The target is the oncoprotein-induced transcript 3 protein-like protein of Mytilus mussels, or possibly one domain of it.

Target sequence: IQDPCNVYRSVNDAEKRSTGFYVDWTVDDPISDEILEEDWYRFFSDNGDDMPTSPPGIMNCGTINPLWLNGTLPTFVDGNMTAIACMQTNNSVCEQSYNIVIRNCDGYYVYHLPPSTSNSSYCFGSGPVKCPHEMSSETETLSRLQFCQND

Starting design, a 91-residue minibinder: QKLSIKQQFKLHKQHPIDVMDEYLENGGTFSPENQKLYDDLKSLKDSLLSDSDDDDGDGGTVSVNTIIKYLILYFEVQKKVREEKKKKKKQ

Modelled complex:
Amino acid sequence: IQDPCNVYRSVNDAEKRSTGFYVDWTVDDPISDEILEEDWYRFFSDNGDDMPTSPPGIMNCGTINPLWLNGTLPTFVDGNMTAIACMQTNNSVCEQSYNIVIRNCDGYYVYHLPPSTSNSSYCFGSGPVKCPHEMSSETETLSRLQFCQND
Amino acid sequence: QKLSIKQQFKLHKQHPIDVMDEYLENGGTFSPENQKLYDDLKSLKDSLLSDSDDDDGDGGTVSVNTIIKYLILYFEVQKKVREEKKKKKKQ
């Protein structure tokens, strides 16, 4: 049995999965974890890797229907903790629930995640989206650049 | 400071219509359910969006749930249109 803290799939550049990333449908492609293969994942983001523990609101986390943790995150001594993720829709903070497993790896979390429903995605991290370090095209990120002010 | 979904849709609804029109002009098709959504969206008048900025049972206006259905269709079509453009560039 392999330790999920050392054997996981990496999701790089997961900044759009934060509770602070509201989908602007005129320019963004919303994330959907419908095609996610069930496995252990680690999410790499400047916004953090903790699942929110309260409903973030629809259109947040880079998706239409965000999945949030109905419960608390484990401490590192809790081991592999079973948990419930809730899918928030316009009609309910928990339209559907999912059984997940969370492991605190003392400095980062790893998550065992099943695929979600279409037009939904797991949330990771909080607060405003970090400003891009590279100069992005003016049309793709202009509204977010106004928020972040680059010199 | 952020506009509601309904307000944003009122301002920008022509864009998803244009994307769907292009999809159909290039040979795309819809399921019967999506065809009805497209037909309803195409015939949607600003008056049905401008009577209320709320989704609180203002009769005769479009609900937020309906707008979400339009947006879901738009995202599906936009993905297909973008994928077709990528294929043409590779050719």
């Amino acid at each position: 049995i392999q330790d999920p803290c050392n054997v996981y799939r990496s999701v790089n550049d997961a900044e759009k999965r934060s509770t602070g990333f509201y989908v602007d449908w005129t320019v963004d492609d919303p994330i959907s974890d419908e095609i996610l293969e069930e496995d252990w994942y680690r999410f790499f983001s400047d916004n953090g890797d903790d699942m929110p523990t309260s409903p973030p609101g629809i259109m947040n986390c880079g998706t239409i229907n965000p999945l949030w943790l109905n419960g608390t995150l484990p401490t590192f001594v809790d081991g592999n903790m079973t948990a419930i993720a809730c899918m928030q829709t316009n009609n309910s903070v928990c339209e559907q629930s999912y059984n997940i497993v969370i492991r605190n790896c003392d400095g980062y979390y790893v998550y065992h995640l099943p695929p979600s429903t279409s037009n939904s995605s797991y949330c990771f991290g909080s607060g405003p989206v970090k400003c891009p370090h590279e100069m992005s095209s003016e049309t793709e990120t202009l509204s977010r650049l106004q928020f972040c002010q680059n010199d | 400071q952020k506009l509601s979904i309904k307000q944003q849709f009122k301002l920008h609804k022509q864009h998803p219509i244009d994307v769907m029109d292009e999809y159909l002009e290039n040979g795309g098709t819809f399921s019967p359910e999506n065809q009805k959504l497209y037909d309803d969206l195409k015939s949607l008048k600003d008056s049905l969006l401008s009577d209320s900025d709320d989704d609180d049972g203002d009769g005769g206006t479009v609900s937020v749930n309906t707008i979400i259905k339009y947006l879901i269709l738009y995202f599906e079509v936009q993905k297909k249109v973008r994928e077709e453009k990528k294929k043409k560039k590779k050719q």

The site lies mostly in loops and includes the target's aromatic Tyr22 and Trp25, acidic Asp28 and Asp29, and polar Asn90 and Asn91. The binder meets it with helices 1 and 3. All structures and effects on binding described here are computed predictions, not laboratory measurements. Each candidate is made from, and compared with, the best design so far, called the template.

## Candidate 1: Q1S

Problem: The binder's Gln1, in a loop, has no lasting contact with the target. If we make Q1S, do we lose affinity?

Solution: No, predicted affinity is kept. Ser1 finds no steady partner either, which probably explains why. The template is unchanged.

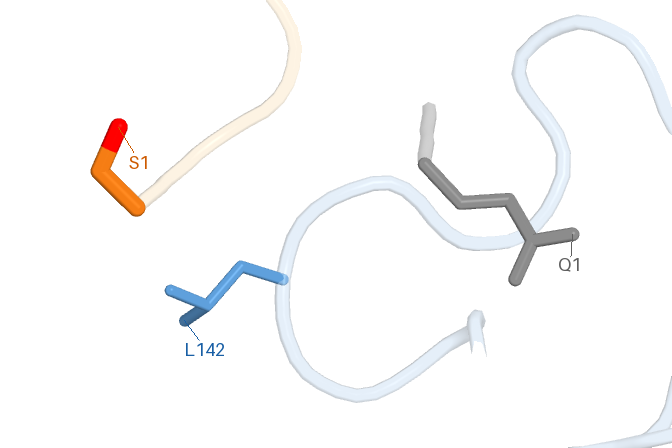
Q1S near target Leu142, with the old binder laid onto the new pose, the old side chain gray, the new one orange and the target blue. Dashes in these pictures mark polar contacts in a single prediction; some don't hold up in repeat predictions, and the text doesn't count them.

## Candidate 2: Q78R

Problem: The binder's Gln78, in helix 3, only grazes target Asp29. Is binding up, down or flat after Q78R?

Solution: Up, in the prediction, and Q78R enters the template. Arg78 forms a salt bridge with target Asp29 and hydrogen bonds to the backbone of target Trp25 and Asp28, while binder Phe9 stops packing against Trp25. Arginine's long reach and hydrogen-bond donors may suit this loop, though the gain need not come from its charge.

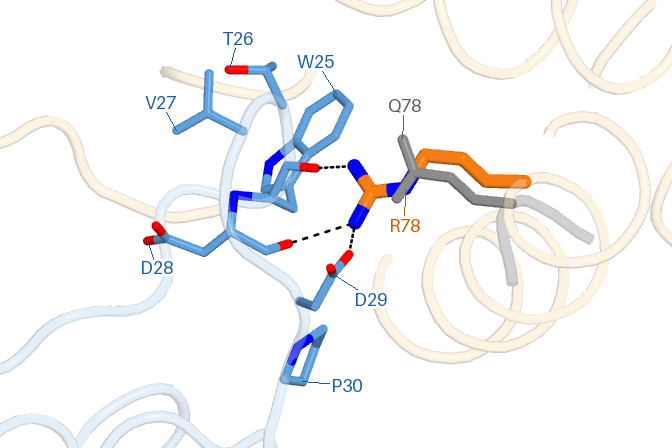
Q78R beside the target loop from Trp25 to Pro30.

## Candidate 3: Q1S+S4L

Problem: Neither Gln1 nor helix 1's Ser4 in the binder steadily touches the target. With Q1S+S4L, does the binder become less sticky?

Solution: No, it is predicted to become stickier, and both mutations are carried forward. Leu4 rests against target Tyr22, and Ser1 makes a backbone hydrogen bond to it, while binder Lys2 loses its packing there. Leucine against an aromatic ring is a plausible benefit. Q1S alone is neutral on the starting design, but here it may contribute too.

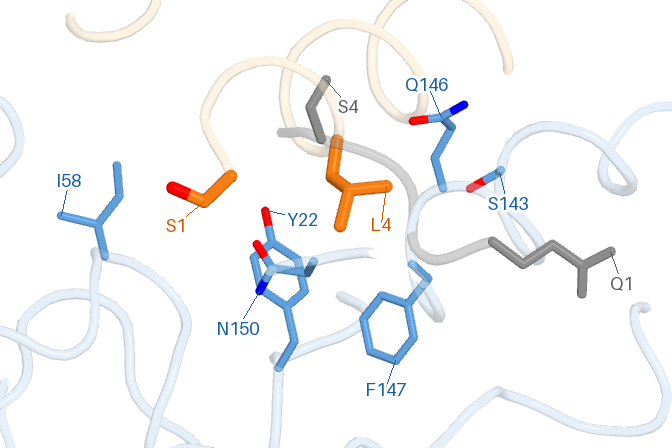
Q1S+S4L near target Tyr22, Ile58 and Phe147, with the old binder laid onto the new pose.

## Candidate 4: N65H

Problem: The binder's Asn65, in helix 3, hydrogen bonds to target Asn90 and Asn91 and packs against Asn90. What's the likely effect of N65H?

Solution: A predicted loss in binding, so Asn65 stays. His65 merely brushes those asparagines. The bulkier ring probably cannot reproduce the hydrogen-bonding geometry of the small amide.

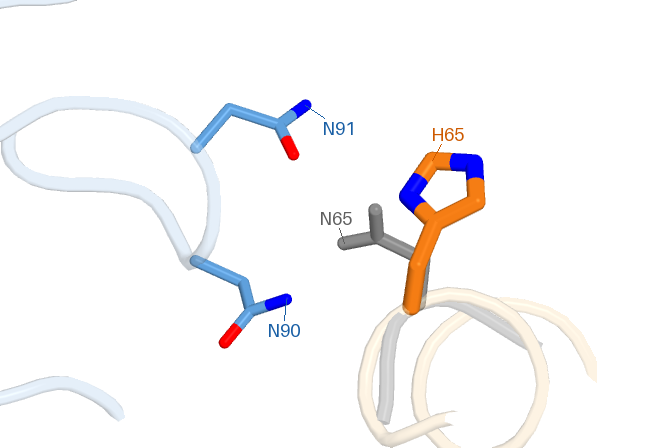
N65H beside target Asn90 and Asn91.

## Candidate 5: R78E

Problem: The binder's Arg78 bonds to the backbone of target Trp25 and Asp28 and pairs with Asp29. If we make R78E, do we lose affinity?

Solution: No, computed affinity is about the same, and the template keeps Arg78. Glu78 gives up those bonds and puts a negative charge near target Asp29. The contacts do not explain this tolerance, which cautions against treating the salt bridge as essential.

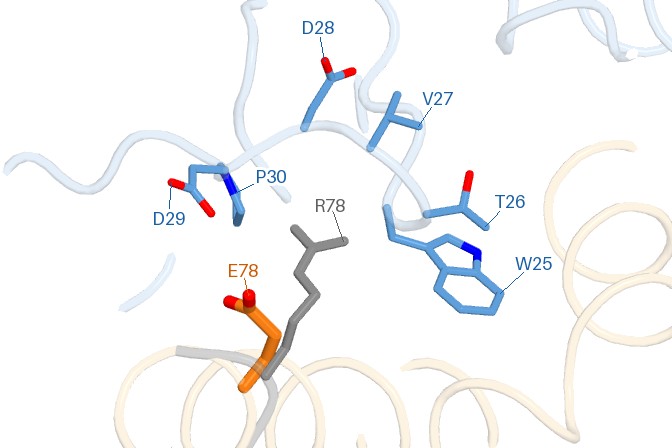
R78E near target Trp25, Asp28 and Asp29.

## Candidate 6: F75L

Problem: The binder's Phe75, in helix 3, lies against target Trp25, Pro30 and Ile64. Up, down or flat: binding after F75L?

Solution: Flat, as modelled, and Phe75 stays. Leu75 retains only the packing with target Pro30, so a smaller hydrophobic side chain appears sufficient here.

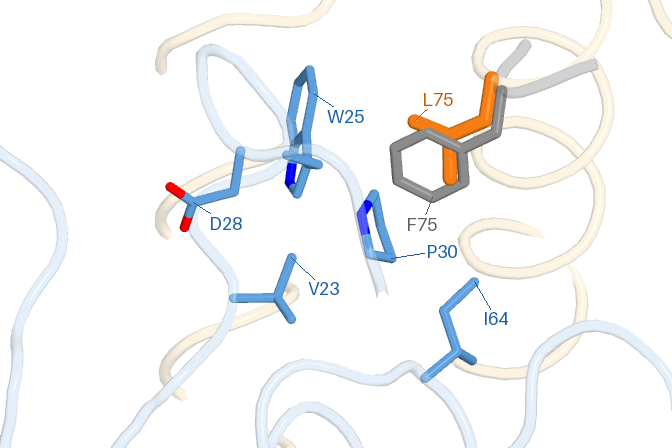
F75L among target Trp25, Pro30 and Ile64.

## Candidate 7: F9E

Problem: The binder's Phe9, in helix 1, makes only glancing contact with target Trp25. With F9E, does the binder become less sticky?

Solution: Yes, far less sticky in the prediction, and the mutation is dropped. The binder adopts a different pose, with Glu9 just reaching target Val27. The ring may support the binder's own packing, or a negative charge may be unwelcome near this acidic loop; the light direct contact alone does not explain so large a loss.

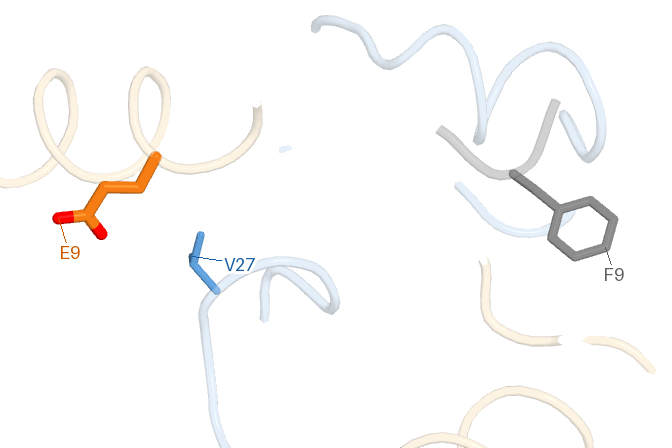
F9E near target Val27, with the old binder laid onto the new pose.

## Candidate 8: L4T+Q8R

Problem: In the binder's helix 1, Leu4 packs against target Tyr22, while Gln8 hydrogen bonds to target Asp24 and Trp25 and leans on Trp25. What's the likely effect of L4T+Q8R?

Solution: No real change is predicted, and the template stands. Thr4 loses steady contact, but Arg8 lies against target Tyr22 and Trp25, and binder Phe9 regains its packing with Trp25. These gains may offset the loss at position 4.

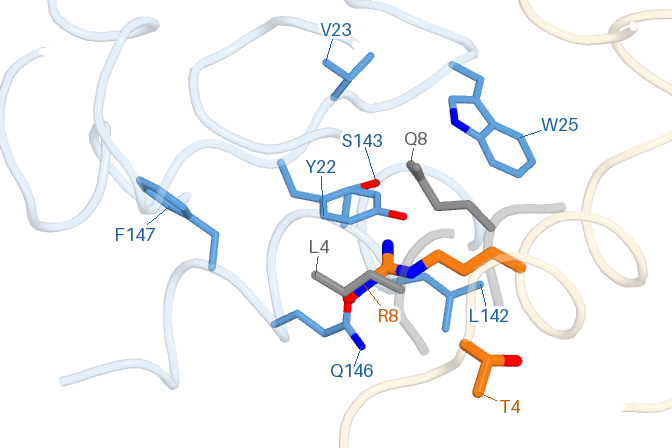
L4T+Q8R near target Tyr22, Trp25 and Phe147.

## Candidate 9: Q7S

Problem: The binder's Gln7, in helix 1, has no regular partner on the target. If we make Q7S, do we lose affinity?

Solution: No, affinity is expected to hold. Ser7 is equally unengaged, suggesting that this position adds little to the interface. The template keeps Gln7.

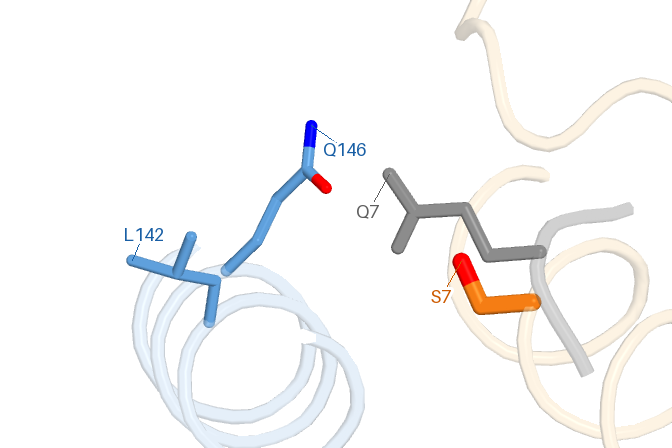
Q7S near target Leu142 and Gln146.

## Candidate 10: Q8H

Problem: The binder's Gln8 rests on target Trp25 and hydrogen bonds to it and to Asp24. Is binding up, down or flat after Q8H?

Solution: Predicted binding is flat, so Gln8 remains. His8 keeps a hydrogen bond to target Trp25 and packs against Asp24, Trp25 and Pro132, while binder Phe9 again settles on Trp25. Broader packing may simply balance the lost hydrogen bond to Asp24.

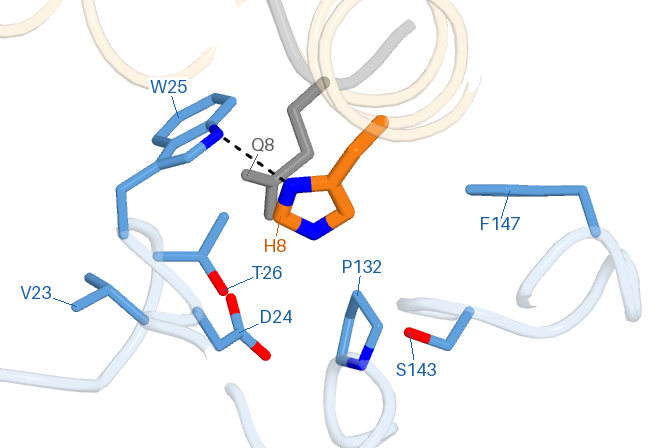
Q8H beside target Asp24, Trp25 and Pro132.

## Candidate 11: H12A+R78W

Problem: The binder's His12, in helix 1, packs against target Trp25 and Thr26. Its Arg78 bonds to the backbone of the same loop and to target Asp29. With H12A+R78W, does the binder become less sticky?

Solution: Yes, it is predicted to be far less sticky, and neither mutation is kept. Ala12 has no steady contact and Trp78 only skims target Asp29, although binder Phe9 regains packing with target Trp25. Loosening both helices' hold on this loop may be the cause. The tolerance of R78E points toward the loss of His12 or tryptophan's bulk, but this candidate cannot separate them.

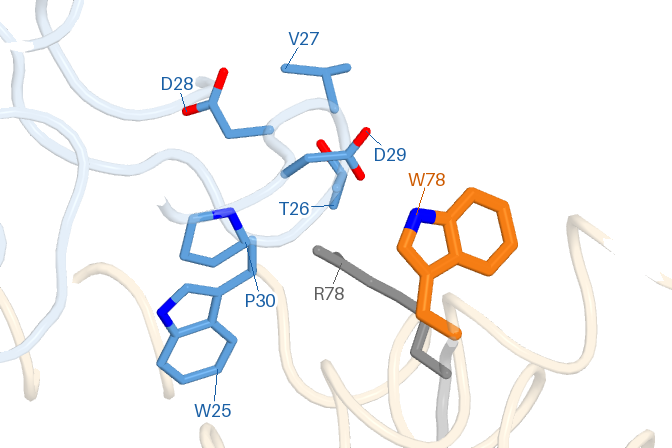
R78W beside the target loop from Trp25 to Pro30.

## Candidate 12: L3V+R82Y

Problem: The binder's Leu3, in helix 1, lacks a lasting target contact, and its Arg82, in helix 3, forms a salt bridge with target Asp29. What's the likely effect of L3V+R82Y?

Solution: No real change in computed binding, and none to the template. Neither Val3 nor Tyr82 steadily engages the target. The bridge may be dispensable because binder Arg78 also pairs with Asp29.

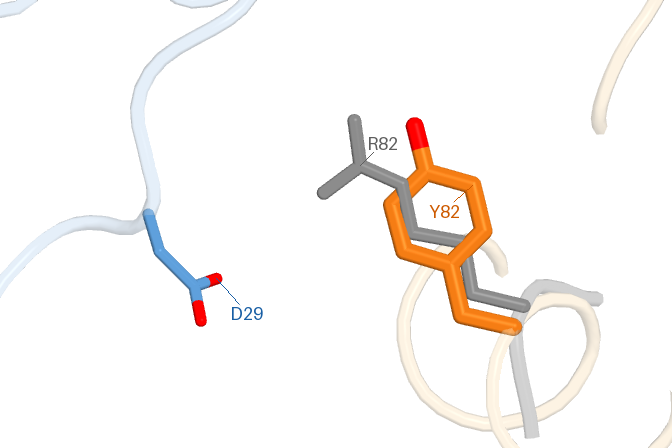
R82Y near target Asp29.

## Candidate 13: F9Y+D56E

Problem: The binder's Phe9 grazes target Trp25, and its loop residue Asp56 has no steady target contact. If we make F9Y+D56E, do we lose affinity?

Solution: Yes, predicted affinity falls, and both mutations are dropped. Tyr9 packs against target Trp25 and Glu56 stays unengaged, so the contacts do not explain the loss. Together with F9E, this hints that position 9 dislikes added polarity, although D56E cannot be excluded as a cause.

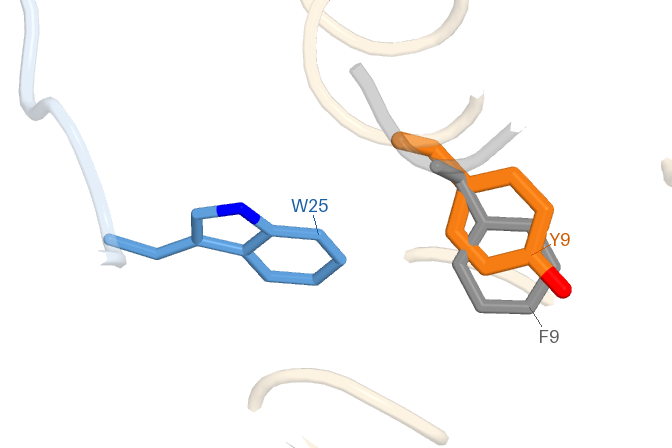
F9Y beside target Trp25.

## Candidate 14: P16F

Problem: The binder's Pro16, in helix 1, sits against target Trp25. Up, down or flat: binding after P16F?

Solution: Up, as computed, and P16F joins the template. Phe16 also packs against Trp25, and other contacts shift. Binder Ile5 moves from target Met59 to Trp25, and binder Leu71 picks up Met59. Binder Arg78 gains a hydrogen bond to the backbone of target Thr26, while binder His12 loses its packing on Thr26. A larger hydrophobic side chain may fit the tryptophan better, and removing proline may steady the helix.

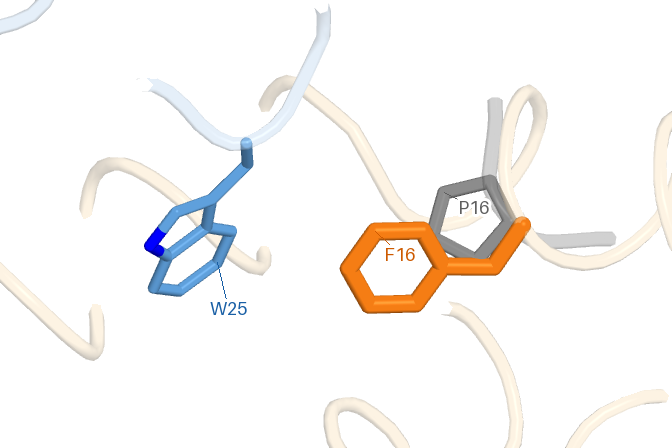
P16F beside target Trp25.

## Candidate 15: F16M+I72A

Problem: The binder's Phe16 lies on target Trp25, and its Ile72, in helix 3, on target Asn119. With F16M+I72A, does the binder become less sticky?

Solution: No, it is modelled as about equally sticky, and the template stands. Met16 still packs against Trp25, while Ala72 scarcely reaches target Ile64 and Asn119. Binder Phe9 and His12 regain packing with target Trp25 and Thr26 respectively, and binder Arg78 loses its bond to the Trp25 backbone. Position 16 may not need an aromatic ring, though the mutations could mask each other.

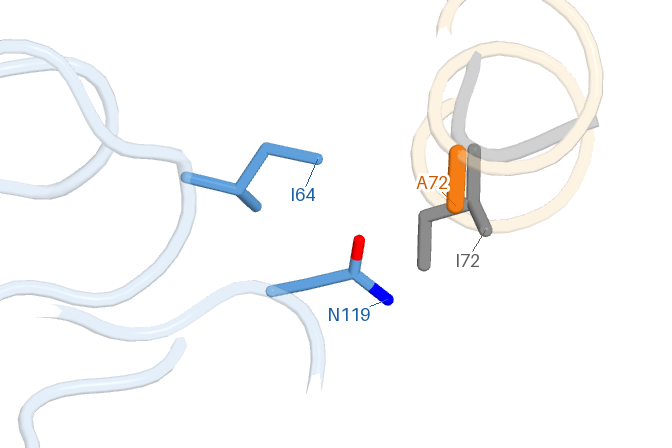
I72A near target Ile64 and Asn119.

## Candidate 16: I68V

Problem: The binder's Ile68, in helix 3, packs against target Asn90. What's the likely effect of I68V?

Solution: No real change is expected, and Ile68 stays. The shorter Val68 leaves Asn90 and lightly touches target Ile58 and Ile64, suggesting that the original contact contributes little.

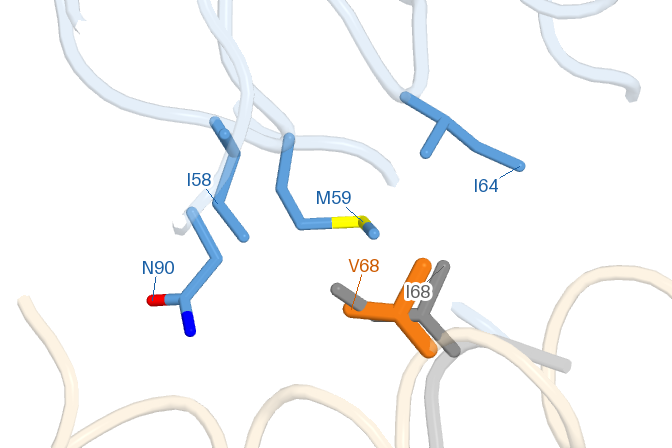
I68V among target Ile58, Ile64 and Asn90.

## Candidate 17: Q8E

Problem: In this template, the binder's Gln8 simply packs against target Trp25. If we make Q8E, do we lose affinity?

Solution: No, predicted affinity is kept, and so is the template. Glu8 also rests on Trp25, probably because glutamate has nearly the same shape as glutamine.

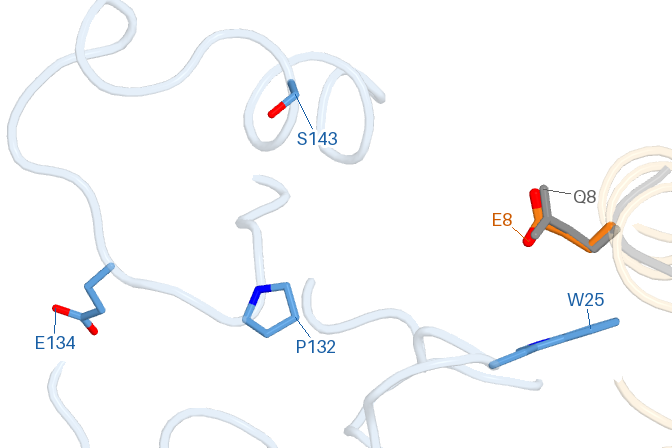
Q8E near target Trp25, Pro132 and Glu134.

## What this target wants

The best design is candidate 14, which carries Q1S+S4L+P16F+Q78R. Its predicted binding is far better than the starting design's, and its interface is modelled with confidence.

Final sequence: SKLLIKQQFKLHKQHFIDVMDEYLENGGTFSPENQKLYDDLKSLKDSLLSDSDDDDGDGGTVSVNTIIKYLILYFEVRKKVREEKKKKKKQ

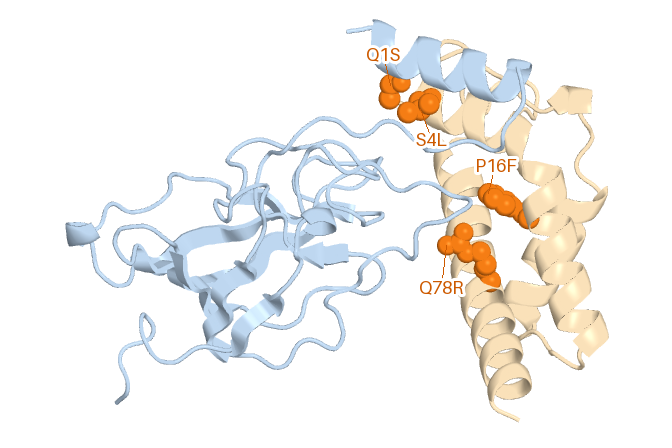
The whole final complex, with the target pale blue, the binder pale orange and the side chains that differ from the start as orange spheres.

The predictions favor surrounding target Trp25 with mostly hydrophobic side chains: binder Ile5, Gln8 and Phe16 from helix 1, and Leu71, Tyr74 and Phe75 from helix 3. At position 16 they prefer a large nonpolar residue to proline. Nearby, binder Leu4 covers target Tyr22 and Phe147.

Among the polar contacts, they favor the small amide of binder Asn65 facing target Asn90 and Asn91. Binder Arg78, which bonds to the target's loop backbone and Asp29, does better than glutamine, although glutamate is tolerated. Binder positions 7, 8, 68 and 75 accept the single mutations tried, and the salt bridge from Arg82 appears optional.

The predictions argue against histidine at binder position 65, against H12A+R78W, and against making Phe9 acidic or perhaps even slightly more polar, despite how lightly it touches the target.